Researcher: The target is a Micromonospora protein containing a recombinase zinc beta ribbon domain. Its site is a patch of strands and adjoining loops, and our binder is a nanobody.

Target sequence: MNEDDTGLWLLTDLARCTTCEQYLQPYAAAPCRRFYVCFCHEGLYDAQHLEALVVGFAAAYDRRTATTRPLITYQRWQESTRADLRQHLIRLVEQALVHGPESVELRWTHSGTSVLANQG

Starting nanobody: QVQLQESGGGLVQPGGSLRLSCIASGRTDDIVAMGWFRQVPGKERTFVSGILLNNDKPYYVNSVKGRFTISRDRAKNTVYLQMNSLKPEDTAVYYCAAIVLDTGRAYWGQGTQVTVSS

Backbone model:
């Protein structure tokens, strides 16, 4: 299996560790192993796993805030290229606060796909 | 599997300088990042500076930018924190941390006291 858009990291400048308050940094190790790194006690986050958590929460949010126009469906989120996923995330997510390997909290932008959510 | 030894702390006047050192030993080939945290009694440990070992890219908390410089000596498995223009609010115990690929966890040193007092 190869990685589409090699070198494209979905969570750069989005994911922050809640312990050290620094953005997680991409780290490519040995063939096909990718991590997000912070400088504190939780250290290394498997990139595929963390990306899947963030994408899943963002897709759920996008689905809940859709009102009158087509939005990115869950199916499209899963079928998007990595570049498209990155654009979707940047549009919807201001920050992804990482509390641990299985625990993320998303802070949403006011400029996401639903103006009604901001006014709601 | 990784041991860290800090040194270089001490008492210094405001405006002074100190250089902290952190020597890593043991299974050092798996270290992906090293950095410095500091702790004031009664408060949580907070990030000061870090460096990724694959590209030596340095990172700093805003309050120390321009005053502190992190660097490393690859041959000695040592990371340095040059602290210039020290202020009383820099007073803390400084801890070295290393993030290890094998375990995915940080290893910590014992800490070294830095005191900035007029």
């Amino acid at each position: 299996m190869n990685e589409d858009d090699t070198g494209l990291w979905l969570l750069t400048d989005l994911a922050r560790c809640t312990t050290c308050e620094q953005y997680l940094q991409p780290y490519a190790a040995a063939p096909c192993r990718r991590f997000y790194v912070c400088f504190c006690h939780e250290g290394l986050y498997d990139a595929q796993h963390l990306e899947a958590l963030v994408v899943g929460f963002a897709a759920a949010y996008d689905r809940r805030t859709a009102t009158t126009r087509p939005l990115i469906t869950y199916q499209r989120w899963q079928e998007s290229t990595r570049a498209d996923l990155r654009q979707h995330l940047i549009r919807l997510v201001e920050q992804a606060l990482v509390h641990g390997p299985e625990s993320v909290e998303l802070r949403w932008t006011h400029s996401g796909t639903s103006v009604l959510a901001n006014q709601g | 599997q990784v041991q860290l030894q800090e040194s270089g702390g001490g008492l210094v006047q405001p405006g002074g300088s100190l250089r902290l050192s952190c020597i890593a030993s043991g299974r050092t080939d798996d270290i992906v990042a090293m950095g410095w945290f500091r702790q004031v009694p009664g408060k949580e440990r907070t990030f000061v500076s870090g460096i990724l070992l694959n590209n030596d890219k340095p990172y700093y908390v805003n309050s120390v930018k321009g005053r502190f410089t992190i660097s490393r000596d690859r041959a000695k498995n040592t990371v340095y924190l040059q602290m210039n223009s020290l202020k009383p609010e820099d007073t803390a115990v400084y801890y070295c941390a290393a993030i290890v690929l094998d375990t995915g966890r940080a290893y910590w040193g014992q800490g070294t006291q830095v005191t900035v007092s007029s």

How do they meet?

Modeller: The nanobody's CDR loops and framework gather around target F39 and reach target Y27, F35 and L44. Numbering is sequential along each chain, not an antibody scheme. All structures and outcomes here are computed predictions, with nothing measured in a lab.

Researcher: The first round is A33→W + M34→T + I99→H. Binder A33 and I99 contact target F39, M34 grazes it, and I99 also meets G43. True or false: predicted binding weakens.

Modeller: False, it hardly shifts, so the starting design remains the current lead. W33 still meets target F39, while T34 has no steady partner. H99 trades F39 for other contacts, including a hydrogen bond to target E42's backbone, so gains and losses may cancel.

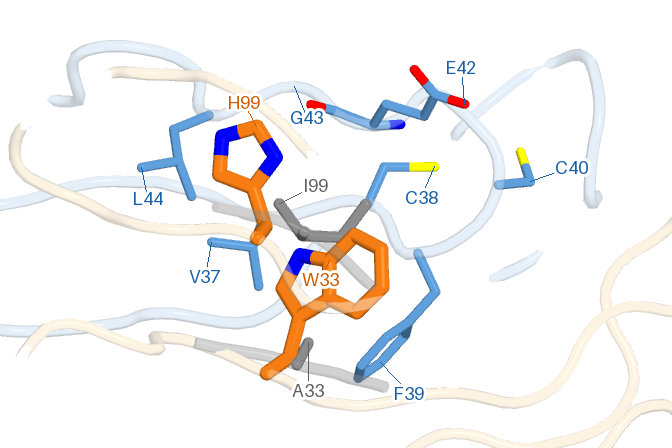
I99→H and A33→W near target F39, E42 and L44, with old side chains gray, new ones orange and target residues blue. Each close-up shows one of several predicted models, with close polar atoms joined by dashes; the text goes by what most predictions agree on, which may be fewer bonds.

Researcher: In V32→S + N54→S + I99→W, V32 and N54 start against target Y27, and I99 against F39 and G43. Say whether this hurts or helps predicted binding.

Modeller: It hurts, and no reliable pose emerges. Serine offers target Y27 less surface and tryptophan may crowd the site, but these effects can't be separated.

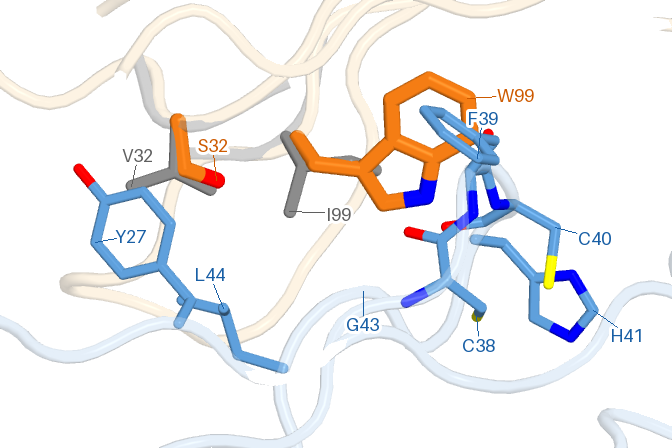
I99→W and V32→S laid onto the earlier pose, near target Y27, F39 and G43.

Researcher: Take I51→P + Y59→V + G104→L. I51 brushes target F39, Y59 hydrogen-bonds to Q25 and contacts F39, and G104 skims H41 through L44. How is the modelled interaction altered?

Modeller: It is diminished, and the binder's placement is uncertain. Proline may disturb the strand leading into CDR2, though no substitution can be singled out.

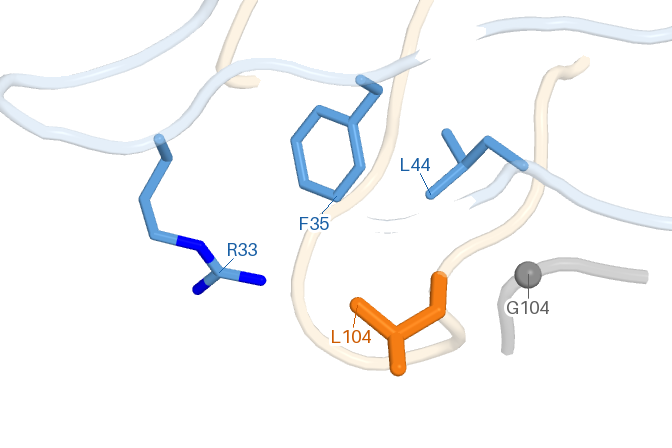
G104→L near target R33, F35 and L44.

Researcher: N54 touches target Y27, L101 touches F35 and L44, and G104 lies lightly along H41 through L44. Would you expect N54→T + L101→F + G104→E to help engagement?

Modeller: No, it should hinder it. The pose is unresolved, but a larger ring and a new charge may suit that hydrophobic patch poorly.

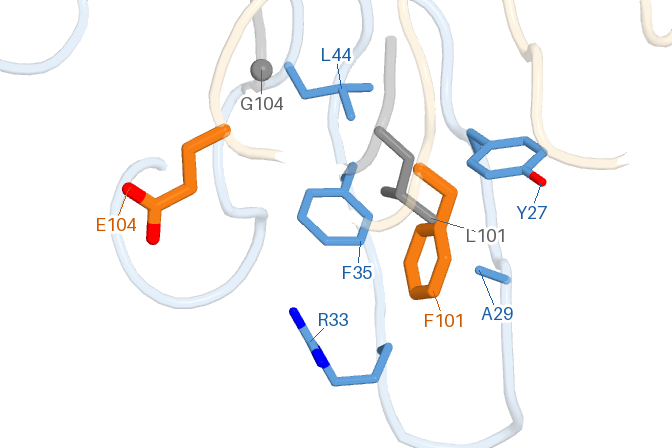
L101→F and G104→E near target R33, F35 and L44.

Researcher: L52 rests on target Q25 and F39. R105 grazes target H41, which A106 contacts with a backbone hydrogen bond. How does L52→M + R105→K + A106→G change predicted affinity?

Modeller: It probably raises it, making this the current lead. M52 keeps leucine's partners and adds target Y27 and V37, while K105 has no steady contact and G106 only brushes H41. Flexible methionine plausibly fits the strand surface better, although the credit belongs to the set.

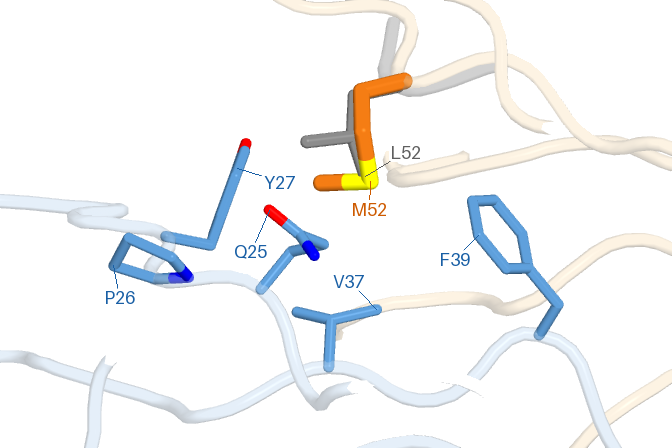
L52→M near target Q25, Y27, V37 and F39.

Researcher: Next is G50→V + Y59→W + L101→F. G50 skims target F39, Y59 meets Q25 and F39, and L101 now lies against A29 and F35. True or false: predicted binding weakens.

Modeller: True, it becomes far weaker, with no dependable pose. Every side chain grows, so crowding is a reasonable guess.

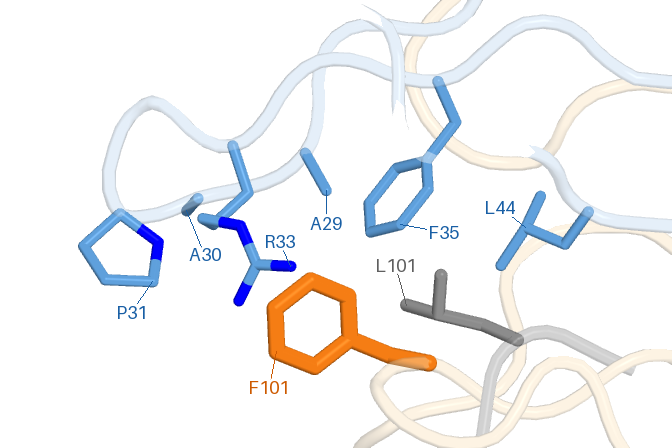
L101→F near target A29, F35 and L44.

Researcher: Binder G35, in CDR1, has no steady target contact. Does G35→S hurt or help predicted binding?

Modeller: It helps, and joins the current lead. S35 touches target F39 and hydrogen-bonds to its backbone. Serine seems small enough to fit while supplying a polar partner that glycine lacks.

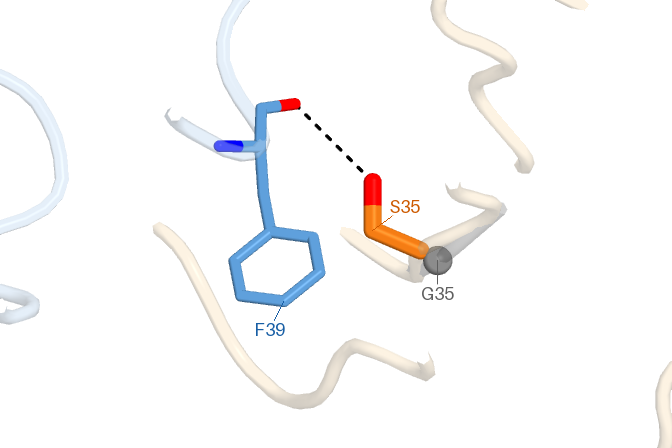
G35→S beside target F39.

Researcher: With S35 bonded to target F39's backbone and N54 against Y27, state how S35→G + N54→S alters the modelled interaction.

Modeller: It is diminished. S54 still contacts target Y27, but G35 loses hold of F39. That loss is the likelier cause, since serine alone improved the prediction there.

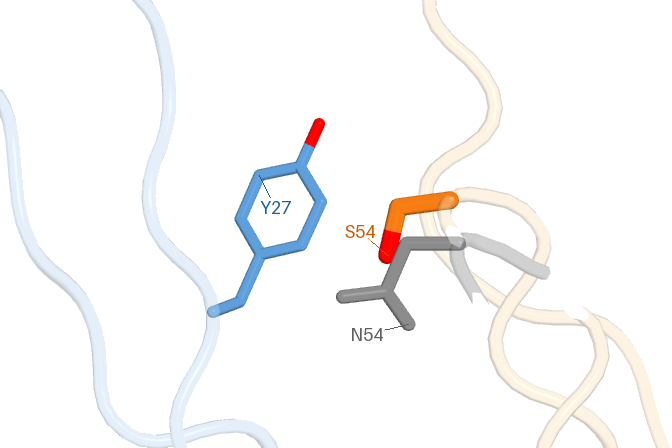
N54→S beside target Y27.

Researcher: M34 and I51 both only graze target F39. Would you expect M34→I + I51→M to help engagement?

Modeller: No, it seems unaffected, and the current lead stays. I34 has no steady partner, M51 still grazes target F39, and binder V32 gains target L44. These positions usually face the nanobody's core, which may accommodate this hydrophobic pair.

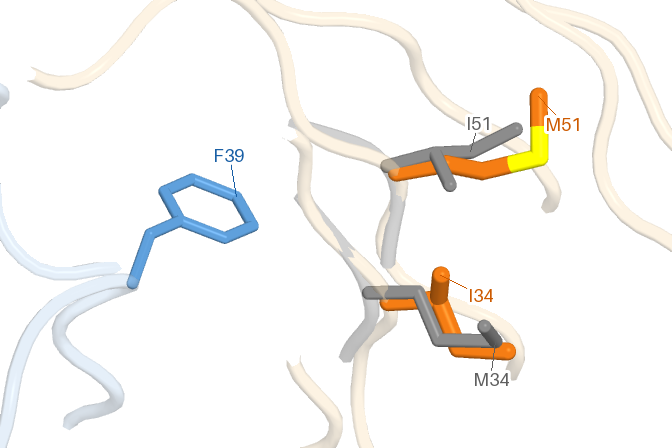
I51→M and M34→I near target F39.

Researcher: G50 brushes target F39, while Y59 contacts it and hydrogen-bonds to Q25. How does G50→P + Y59→F change predicted affinity?

Modeller: It probably lowers it. P50 presses on target F39, and F59, lacking the hydroxyl, shifts to Q22. Binder V32 gains target L44, but binder S35 and F37 lose their packing against F39, and binder F47 loses Q22. Proline may be displacing F39 from its seat.

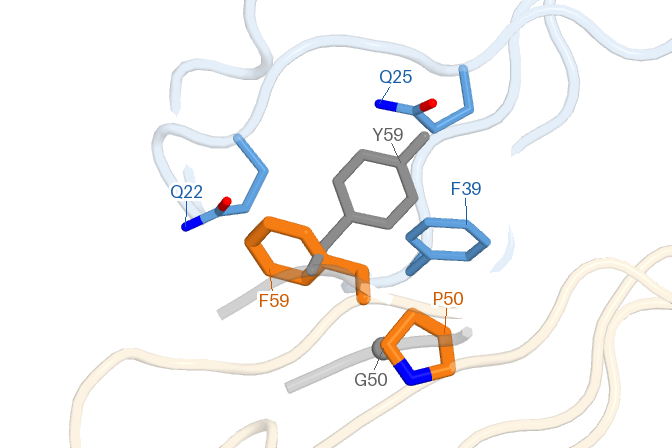
Y59→F and G50→P near target Q22, Q25 and F39.

Researcher: G50→E + Y59→F + L101→F alters those same contacts, plus L101's with target A29, F35 and L44. True or false: predicted binding weakens.

Modeller: True, and by a wide margin. No convincing pose appears, though glutamate beside target F39 could bury an unpaired charge.

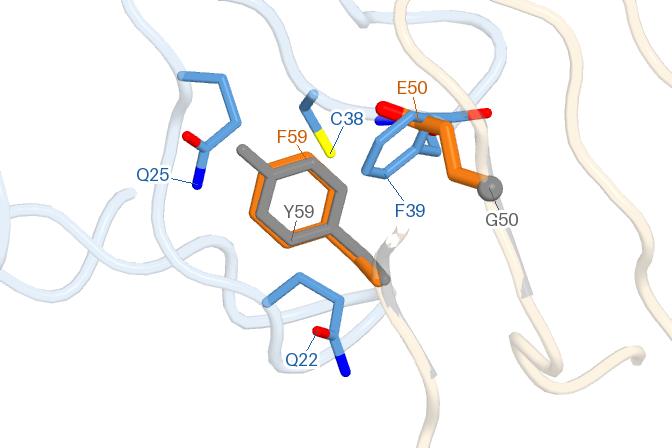
Y59→F and G50→E laid onto the earlier pose, near target Q22, Q25 and F39.

Researcher: Y59 still meets target Q25 and F39, and G104 skims H41 through L44. Say whether Y59→P + G104→L hurts or helps predicted binding.

Modeller: It helps greatly, giving a new current lead. P59 has no steady target contact, but L104 nestles against target F35 and L44 and forms a backbone hydrogen bond with L44. Binder I99 gains target V37 and W108 gains C40, while L101 loses A29. Leucine likely anchors CDR3, although proline may contribute. G104→L also appeared in round three's weaker prediction, so its companions and background evidently matter.

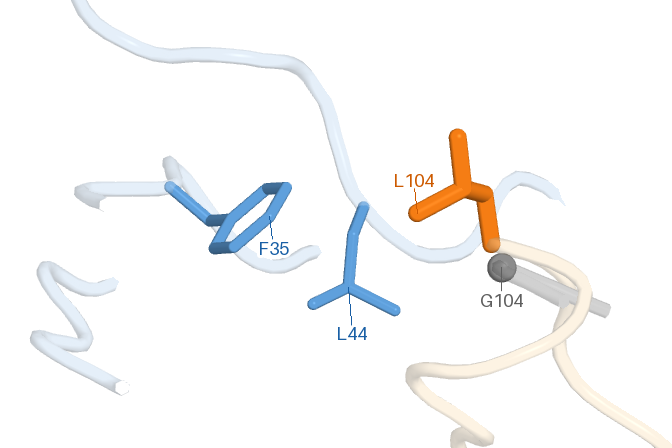
G104→L near target F35 and L44.

Researcher: Binder S35 bonds to target F39's backbone, and L101 touches target F35. State how S35→W + L101→Y alters the modelled interaction.

Modeller: It is sharply diminished, leaving the pose uncertain. Tryptophan probably cannot fit serine's niche, and tyrosine may add crowding.

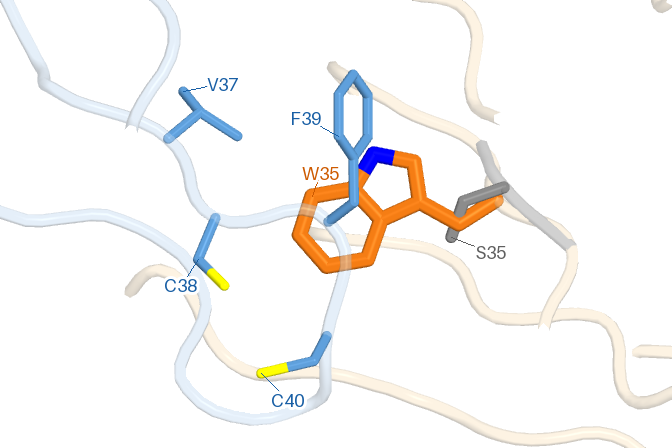
S35→W laid onto the earlier pose, near target V37, C38 and F39.

Researcher: M34 makes only glancing contact with target F39. Would you expect M34→V to help engagement?

Modeller: No, it should hinder it badly. V34 still grazes target F39, but binder I99 loses target V37, and the backbone hydrogen bonds from binder L104 to L44 and G106 to H41 disappear. A core change may shift CDR3. Yet threonine and isoleucine were tolerated in earlier combinations, so any such sensitivity depends on context.

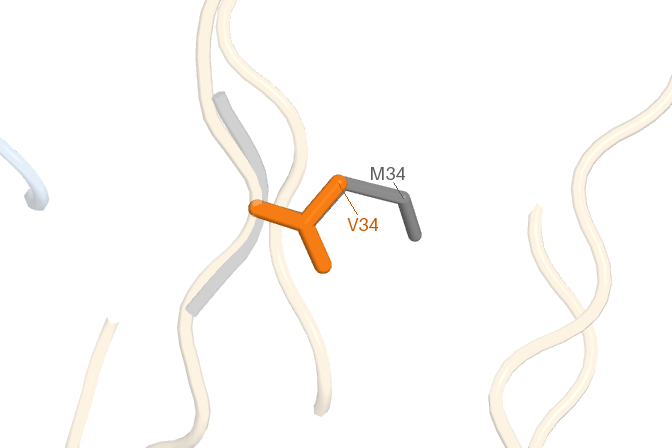
M34→V, with no target residue close enough to be drawn.

Researcher: I99 now spans target V37, F39, C40, G43 and L44. L101 meets target F35, and L104 holds F35 and L44. How does I99→M + L101→Y + L104→S change predicted affinity?

Modeller: It probably lowers it steeply. No trustworthy pose remains, perhaps because CDR3's hydrophobic face is reshaped all at once.

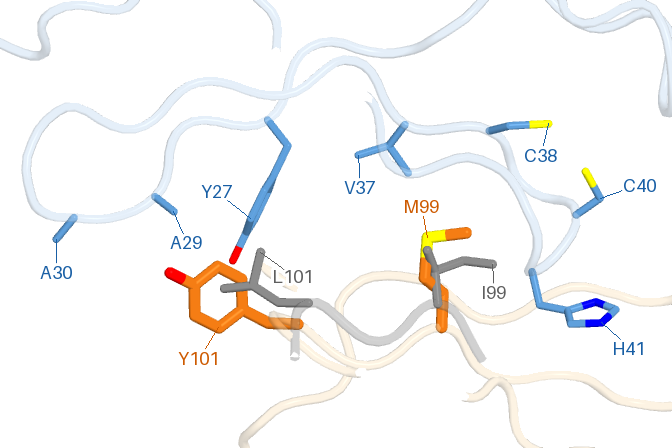
I99→M and L101→Y near target Y27, V37 and C40.

Researcher: L104 lies against target F35 and L44, with a backbone bond to L44. True or false: L104→A weakens predicted binding.

Modeller: True, it becomes far weaker. A104 merely brushes target E42. Binder L101 regains target A29, but I99 loses V37, W108 loses C40, and G106 loses its bond to H41. This isolates leucine's side chain, which seems to hold the surrounding loop in place.

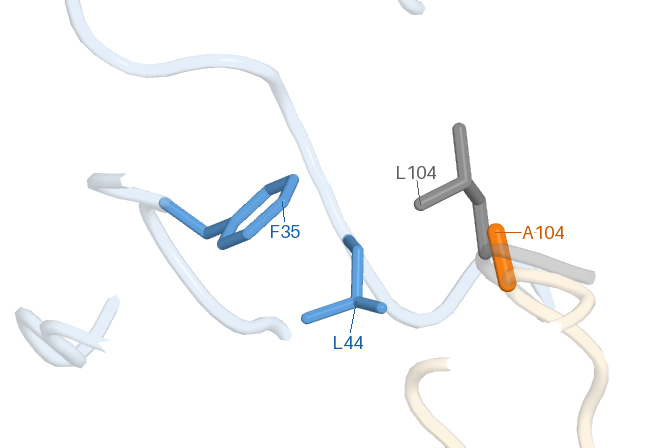
L104→A near target F35 and L44.

Researcher: A33 and S35 contact target F39, S35 with a hydrogen bond, while D56 has no steady partner. Does A33→V + S35→A + D56→G hurt or help predicted binding?

Modeller: It hurts severely, and the binder cannot be placed reliably. Losing serine's hydroxyl is a plausible cause, though the other substitutions may share the blame.

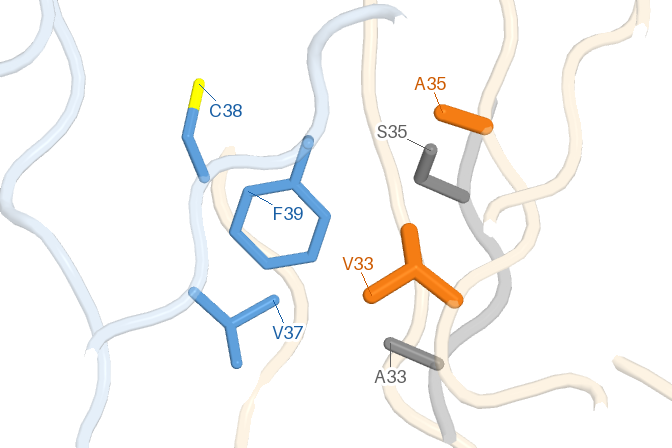
A33→V and S35→A near target V37, C38 and F39.

Researcher: K57, in CDR2, has no steady target contact. State how K57→R alters the modelled interaction.

Modeller: It is greatly diminished. R57 keeps the positive charge and just grazes target P26. The contacts don't explain the drop.

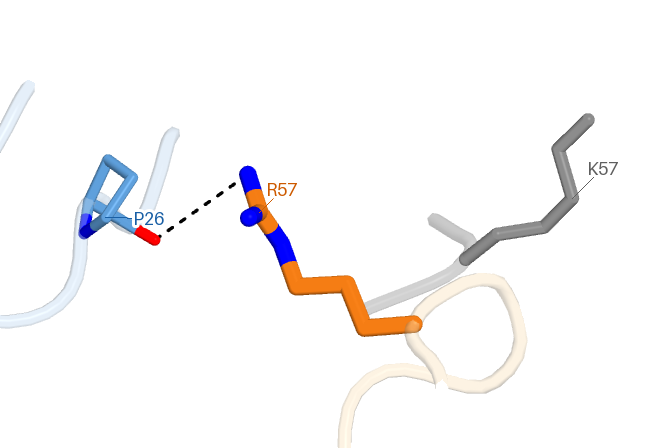
K57→R near target P26.

Researcher: G50 skims target F39, M52 covers Q25, Y27, V37 and F39, and N54 touches Y27. Would you expect G50→W + M52→V + N54→K to help engagement?

Modeller: No, it should hinder it strongly, and no credible pose emerges. Tryptophan may block target F39, while valine lacks methionine's reach.

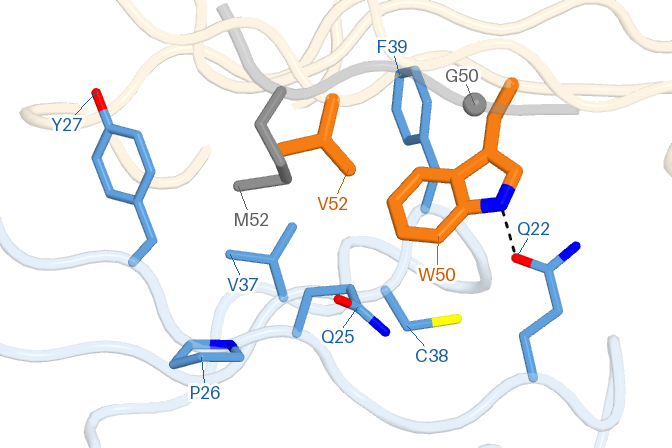
M52→V and G50→W laid onto the earlier pose, near target Q25, Y27, V37 and F39.

Researcher: Which design comes out best overall?

Modeller: The one from round twelve, carrying G35→S + L52→M + Y59→P + G104→L + R105→K + A106→G. Its predicted binding is far better than the start's, with moderate confidence in the interface.

Final nanobody: QVQLQESGGGLVQPGGSLRLSCIASGRTDDIVAMSWFRQVPGKERTFVSGIMLNNDKPPYVNSVKGRFTISRDRAKNTVYLQMNSLKPEDTAVYYCAAIVLDTLKGYWGQGTQVTVSS

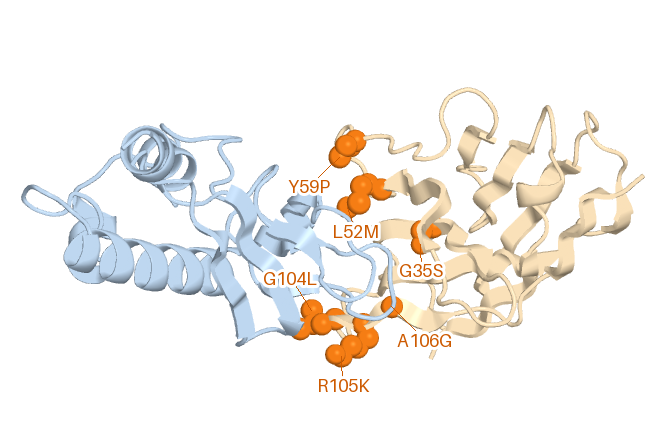
The whole final complex, with the target pale blue, the binder pale orange and side chains that differ from the start as orange spheres.

Researcher: What does this target want from a binder?

Modeller: The predictions favor a mostly hydrophobic cradle for target F39, built from binder A33, F37, F47, M52, V61 and I99, with a small serine at binder position 35 bonding to F39's backbone. Binder V32, N54 and the long, flexible M52 cover target Y27.

In CDR3, they favor aliphatic side chains: I99 across the middle of the site, L101 against target F35, and especially L104 against target F35 and L44. Backbone bonds from binder L104 to target L44 and G106 to H41 secure that edge. Binder Y59's bond to target Q25 appears dispensable in this setting.

They disfavor shrinking binder L104, replacing S35, or introducing M34→V or K57→R into the final design. Replacing binder G50 or putting an aromatic ring at 101 always accompanies weaker predictions, though only in combinations, so those warnings are less certain.